# Mutations in a nanobody designed against a transposase

The target is a transposase, or possibly one domain of it: MPPRNEALPTVMRRLAAGKMLMEGASVSDVAAQLHISENTVRKYRALMNEGGLESLRQMSVGGRSSVLDEAAMEWIAAALRGPASIHGFPSDAWTSNRLRELIRSRFGVSYSRVYTWQIATNLGLGHRLTKSRK

The starting nanobody, numbered sequentially along its chain, is: EVQLVESGGGTVQPGGSLRLSCEVSGTVSSIRSSGWDRQAPGKQRELVATITSGGTTKYADSVKGRFAISRDKDKNTVYLEMNNLKPEDTAVYYCDVPYLRSGTGILSISWGQGTQVTVSS

All structures and changes in binding described here are computed predictions, and none has been checked by measurement.

## R101T

In the starting design, which is the initial reference, Arg101 of CDR3 forms a salt bridge with the target's Asp69. Replacing it with threonine is predicted to diminish binding sharply, and the model cannot place the mutant with confidence. Threonine is short and uncharged, so the likely cause is the loss of a charge pair that secures CDR3.

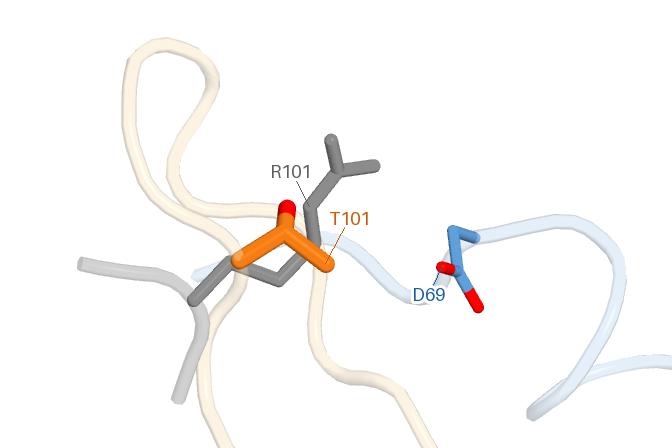
R101T beside the target's Asp69, with the mutant laid onto the reference pose; in the close-ups the old side chain is gray, the new one orange and target residues blue. These views use one predicted model apiece and draw its polar contacts as dashes; the text counts only contacts that most of the models share.

## G55Y

Gly55 in CDR2 has no lasting contact with the target. With tyrosine in its place, predicted binding is essentially unchanged, and the reference stays. The ring finds no steady partner either, which suggests that it lies clear of the interface.

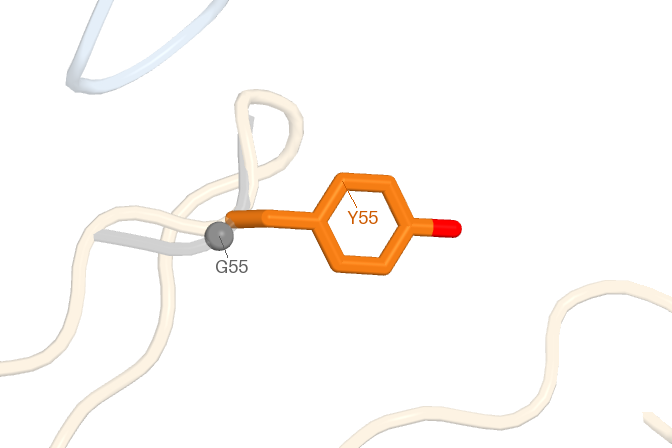
G55Y, with no target residue close enough to be drawn.

## G105N

Gly105 in CDR3 hydrogen bonds through its backbone to the target's Ser66 and to the backbone of Val67. The asparagine mutant outperforms the reference in silico and replaces it. It keeps the Val67 bond and exchanges the Ser66 bond for one to the backbone of Ser65. An amide side chain probably suits the exposed polar groups of this target loop.

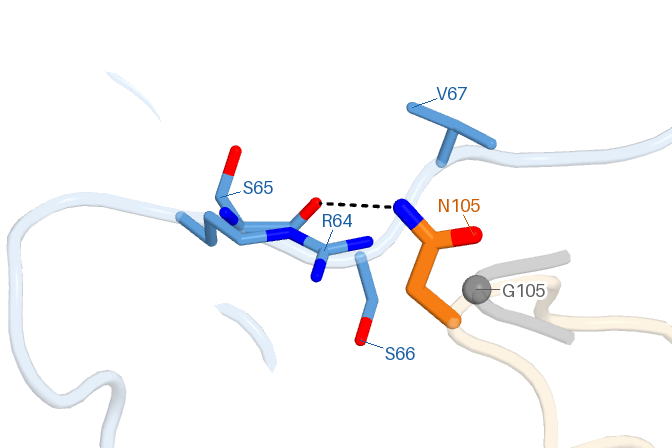
G105N with the target's Arg64, Ser65, Ser66 and Val67.

## L100Y

Leu100 in CDR3 only brushes the target's Gln58 and Ser66. On mutation to tyrosine, the modelled interface deteriorates badly, so leucine stays. Tyr100 just grazes Ser66, and the nanobody shifts. Its Glu46 and Leu107 lose contact with the target's Ile86 and Ser66 respectively, and its Lys58 loses a salt bridge to the target's Glu101. The larger ring may not fit the original arrangement.

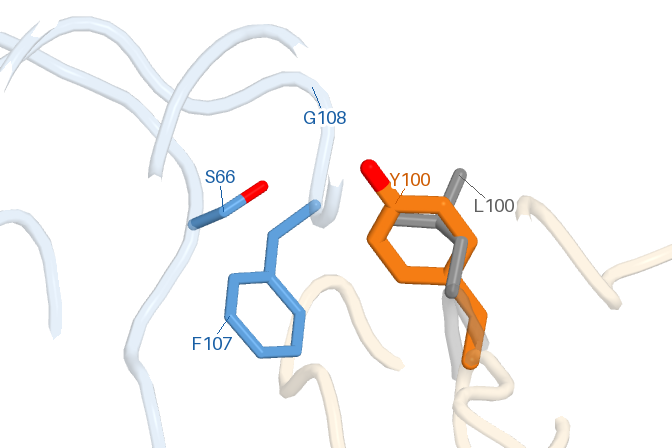
L100Y with the target's Ser66, Phe107 and Gly108, the reference laid onto the mutant's pose.

## T52Y+P98A

Thr52 in CDR2 rests against the target's Glu50 and hydrogen bonds to its backbone, while Pro98 in CDR3 lies against the target's Arg106 and Phe107. Together, the mutations are predicted to strengthen binding, and both enter the reference.

Tyr52 now leans on the target's Ser105, and Ala98 retains only the Phe107 contact. The nanobody's Arg32 gains a hydrogen bond to the Phe107 backbone, although its Glu46 contact with Ile86 and its Lys58 salt bridge disappear. The nanobody may sit more snugly on the target helix carrying Ser105 to Phe107, but neither mutation can be credited alone.

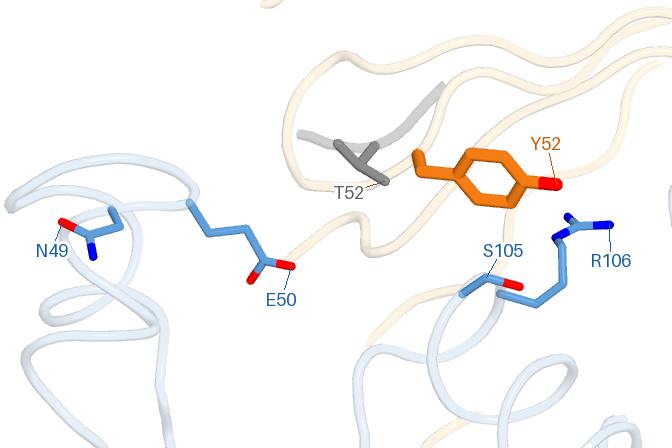
T52Y with the target's Asn49, Glu50, Ser105 and Arg106.

## I106T

Ile106 in CDR3 lies against the target's Asp69. The threonine mutant is less likely to bind, by the model, and is not kept. Thr106 still touches Asp69, so the contacts offer no clear explanation.

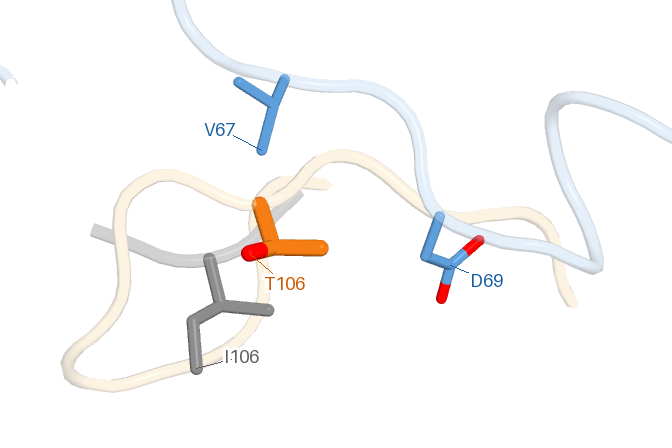
I106T with the target's Val67 and Asp69, the reference laid onto the mutant's pose.

## A98T

The nanobody's Ala98 sets its methyl group against the target's Phe107. Threonine here is predicted to weaken binding greatly, and alanine is retained.

Thr98 touches Arg106 and Phe107 and hydrogen bonds to the Arg106 backbone, but the pose moves. In CDR1, Ser33 loses its own bond to that backbone and its packing against Arg106, and Arg32 no longer rests on Phe107. The nanobody's Tyr52, Thr56 and Asn105 pick up contacts with the target's Glu50, Asn49 and Ser66 respectively. A polar, branched side chain at 98 appears to displace CDR1, at a cost these additions do not repay.

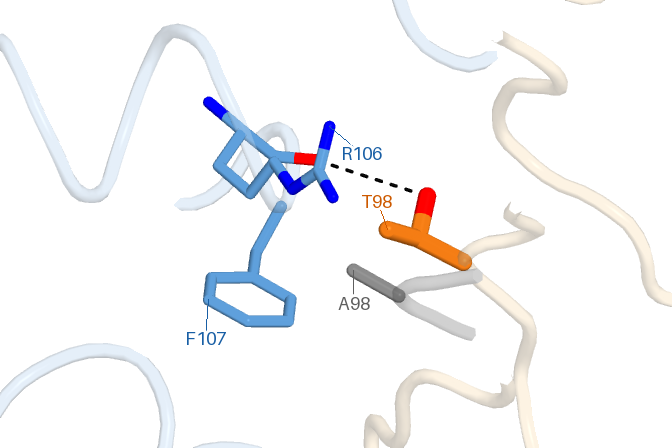
A98T with the target's Arg106 and Phe107.

## N105T

The nanobody's Asn105 hydrogen bonds to the backbones of the target's Ser65 and Val67. The threonine mutant underperforms in silico, leaving the reference as it is. Only the Val67 bond survives, perhaps because the shorter side chain cannot reach Ser65.

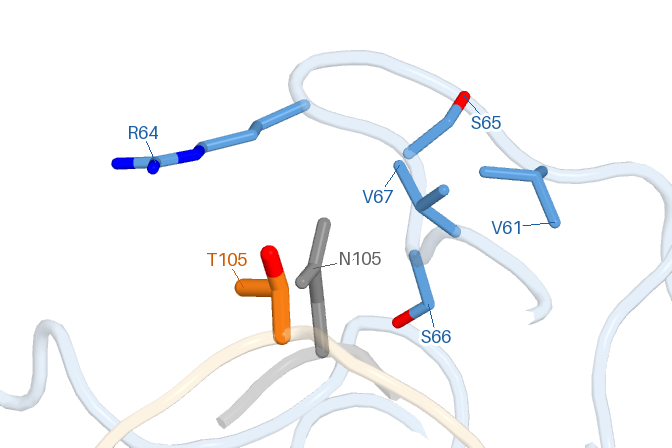
N105T with the target's Val61, Arg64, Ser65, Ser66 and Val67.

## S29N+A98Q

Ser29 in CDR1 has no steady partner, and Ala98 in CDR3 touches the target's Phe107. This double mutant is far less likely to bind, by the model, and neither mutation is carried forward.

Asn29 remains out of steady contact, while Gln98 touches Phe107 and bonds to the Arg106 backbone. In the shifted pose, the nanobody's Asp37 forms a salt bridge with Arg106, its Leu47 meets the same residue, and its Tyr52 reaches the target's Glu50. However, Ser33 loses both hydrogen bonds to Arg106, and Arg32 loses its packing against Phe107. The resemblance to A98T points to position 98, though an effect of S29N cannot be excluded.

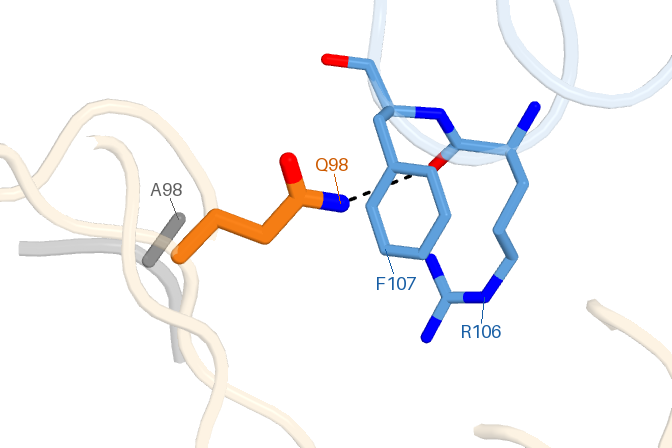
A98Q with the target's Arg106 and Phe107, the reference laid onto the mutant's pose.

## R32Q

Arg32 in CDR1 lies against the target's Phe107 and hydrogen bonds to the backbones of Phe107 and Gly108. Glutamine is predicted to diminish binding, so arginine stays. Gln32 preserves the packing but neither bond, and the pose shifts. Arginine's length and positive charge probably suit the free carbonyls at the end of this target helix.

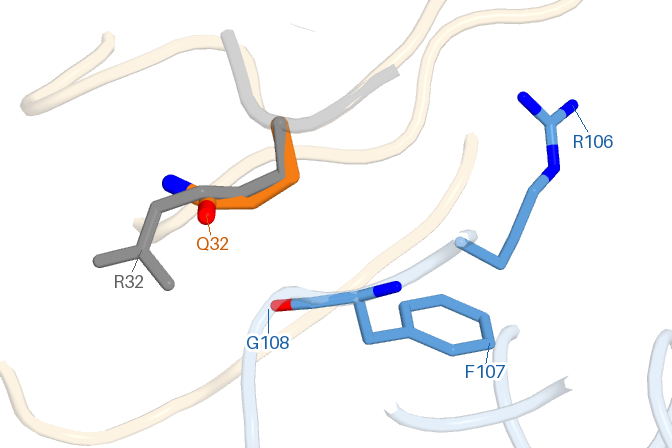
R32Q with the target's Arg106, Phe107 and Gly108, the reference laid onto the mutant's pose.

## Y52I

Tyr52 in CDR2 rests on the target's Ser105. With isoleucine there, the modelled interface deteriorates, and tyrosine is kept. Ile52 still meets Ser105, and the nanobody's Leu47 and Lys58 gain bonds to the backbones of the target's Ile86 and His87. However, its Ser33 loses a bond to Arg106, and its Ile109 leaves Ala71. The smaller, branched side chain may seat the nanobody differently.

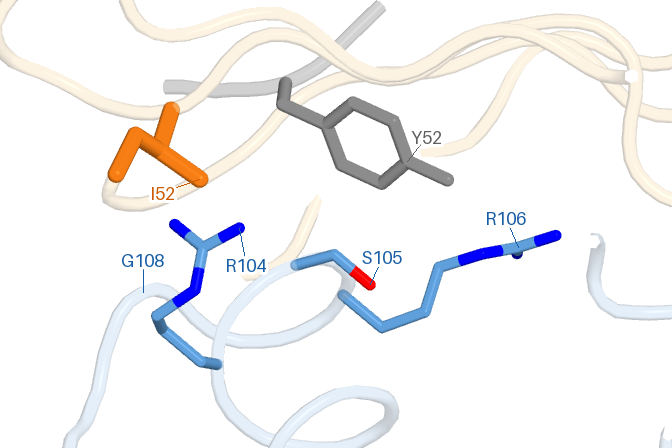
Y52I with the target's Arg104, Ser105, Arg106 and Gly108.

## I109L

Ile109 in CDR3 fits against a hydrophobic patch formed by the target's Ala71, Trp75 and Phe107. Its isomer leucine is predicted to weaken binding and is not adopted. Leu109 keeps both aromatic contacts but misses Ala71, suggesting that shape matters here as well as hydrophobicity.

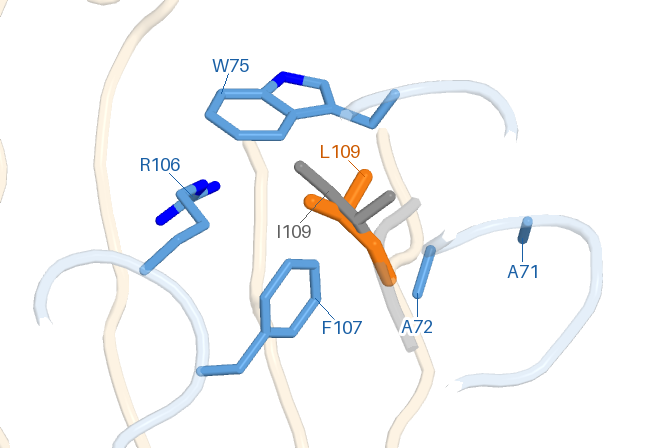
I109L with the target's Ala71, Ala72, Trp75, Arg106 and Phe107.

## Y52N+N105F

The nanobody's Tyr52 touches the target's Ser105, and its Asn105 bonds to the Ser65 and Val67 backbones. The double mutant underperforms severely in silico, with no reliable placement on the target, and the reference stands. Asn52 lacks a broad ring and Phe105 lacks a hydrogen-bonding side chain, so either or both could be responsible.

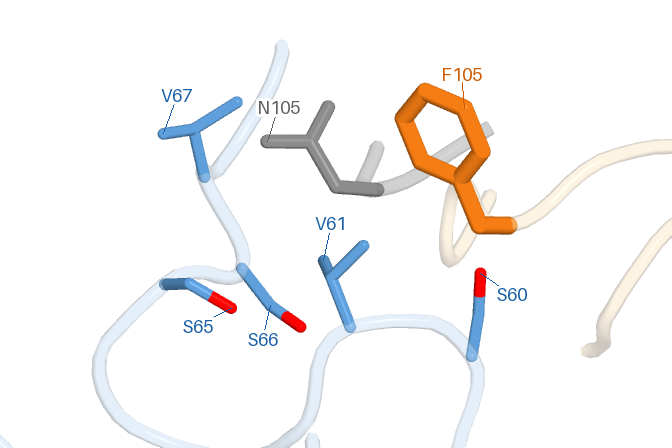
N105F with the target's Ser60, Val61, Ser65, Ser66 and Val67, the mutant laid onto the reference pose.

## D96K

Asp96 in CDR3 forms a salt bridge with the target's Arg106. Lysine is predicted to diminish binding drastically, so aspartate remains. The model settles on no trustworthy complex, probably because the charge reversal turns attraction to Arg106 into repulsion.

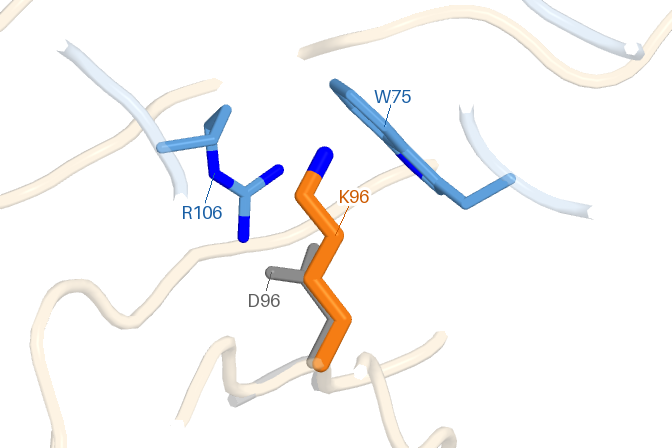
D96K with the target's Trp75 and Arg106, the mutant laid onto the reference pose.

## G54A

Gly54 in CDR2 makes no consistent contact with the target. The alanine mutant is less likely to bind, by the model, and is set aside. Its faint contact with the target's Glu50 does little to explain this; the loop may need a backbone conformation that glycine adopts more easily.

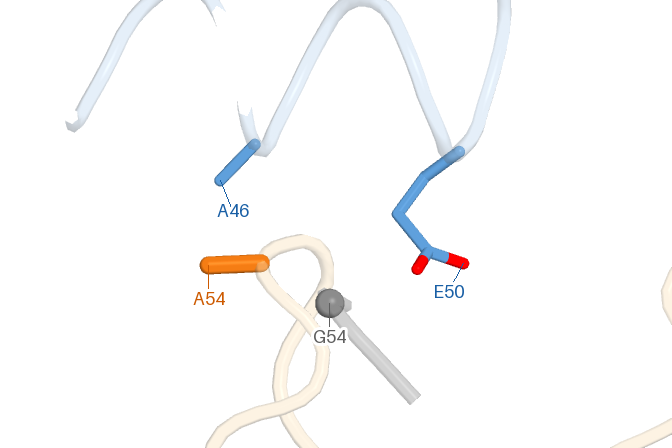
G54A with the target's Ala46 and Glu50.

## Y52L

This mutation replaces the nanobody's Tyr52, which lies against the target's Ser105, with leucine. The mutant underperforms in silico, and tyrosine stays. Leu52 maintains the Ser105 contact, and the nanobody's Gln44 gains one with the target's Ile86, so no lost contact accounts for the result. Taken with Y52I, it suggests that a flat ring covers this surface better than an aliphatic side chain.

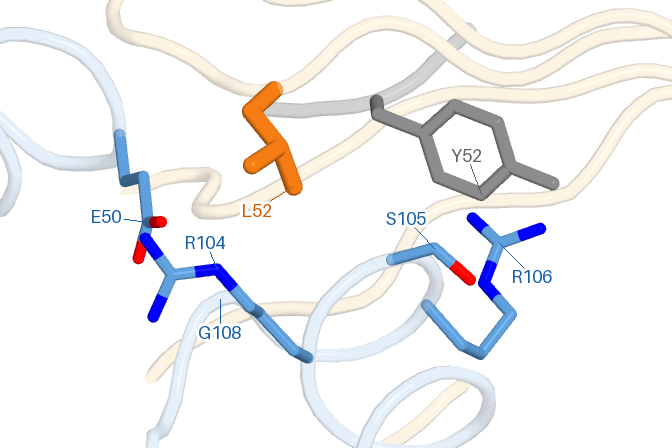
Y52L with the target's Glu50, Arg104, Ser105, Arg106 and Gly108.

## K58R

In the reference, Lys58 of CDR2 only skims the target's His87 and Gly88. Arginine is predicted to boost binding, and the mutant becomes the reference. Arg58 hydrogen bonds to the backbones of the target's Ser85 and Ile86 and lies against Gly88. The charge is unchanged, so the advantage probably comes from the guanidinium group, which can span neighbouring carbonyls at a helix end.

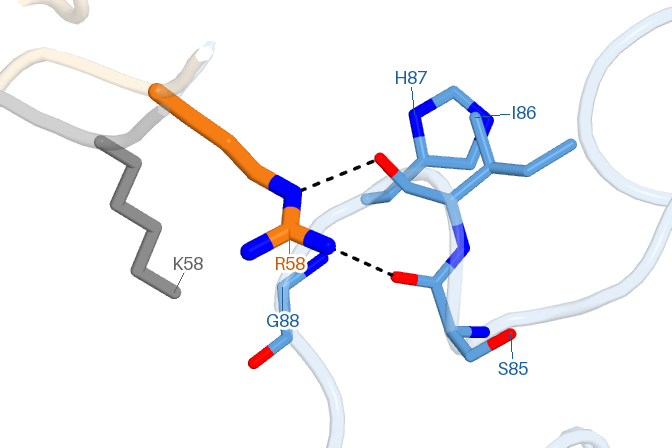
K58R with the target's Ser85, Ile86, His87 and Gly88.

## T52Y+K58R+P98A+G105N

The best design carries these four mutations. It far outperforms the starting nanobody in silico, and its interface is modelled with confidence.

Its sequence is: EVQLVESGGGTVQPGGSLRLSCEVSGTVSSIRSSGWDRQAPGKQRELVATIYSGGTTRYADSVKGRFAISRDKDKNTVYLEMNNLKPEDTAVYYCDVAYLRSGTNILSISWGQGTQVTVSS

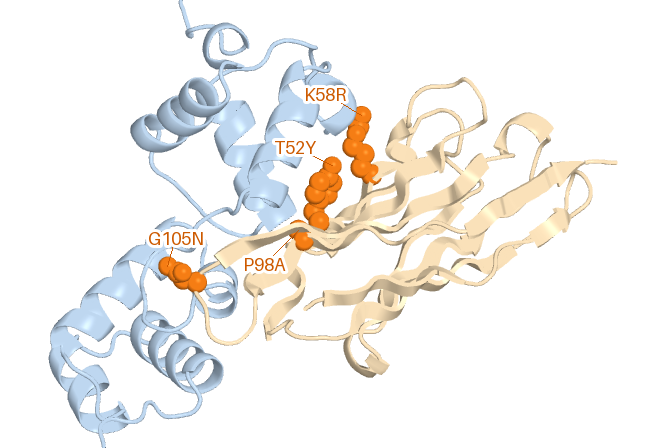
The final complex, with the target in pale blue, the nanobody in pale orange and the side chains that differ from the start as orange spheres.

## What the predictions favor against this target

The modelled interface centres on the target helix ending in Arg104 to Phe107. Here the predictions favor a nanobody with aspartate at 96 to pair with Arg106, arginine at 32 to bond to the Phe107 and Gly108 backbones, and tyrosine at 52 to cover Ser105 and Arg106. Its Ser33 and Ser53 add hydrogen bonds, though neither is mutated here. Position 98 appears to suit a compact, nonpolar residue such as alanine.

Along the target loop from Ser65 to Asp69, the predictions favor arginine at nanobody position 101 for its salt bridge to Asp69, isoleucine at 106 and asparagine at 105, although the Ser65 bond from that asparagine is not evident in the final model. The nanobody's Leu107, also untested, pairs its backbone with this loop and touches the target's Leu68, Phe107 and Val109. The patch of Ala71, Trp75 and Phe107 is better served by isoleucine than leucine at nanobody position 109, and the target's Ser85 and Ile86 backbones by arginine than lysine at 58.

The predictions argue against breaking the salt bridge at nanobody position 96 or 101, placing tyrosine at 100, enlarging Gly54, or exchanging the ring at 52 for an aliphatic side chain. They also disfavor larger polar residues at 98, where a new hydrogen bond comes with the loss of CDR1 contacts on Arg106 and Phe107.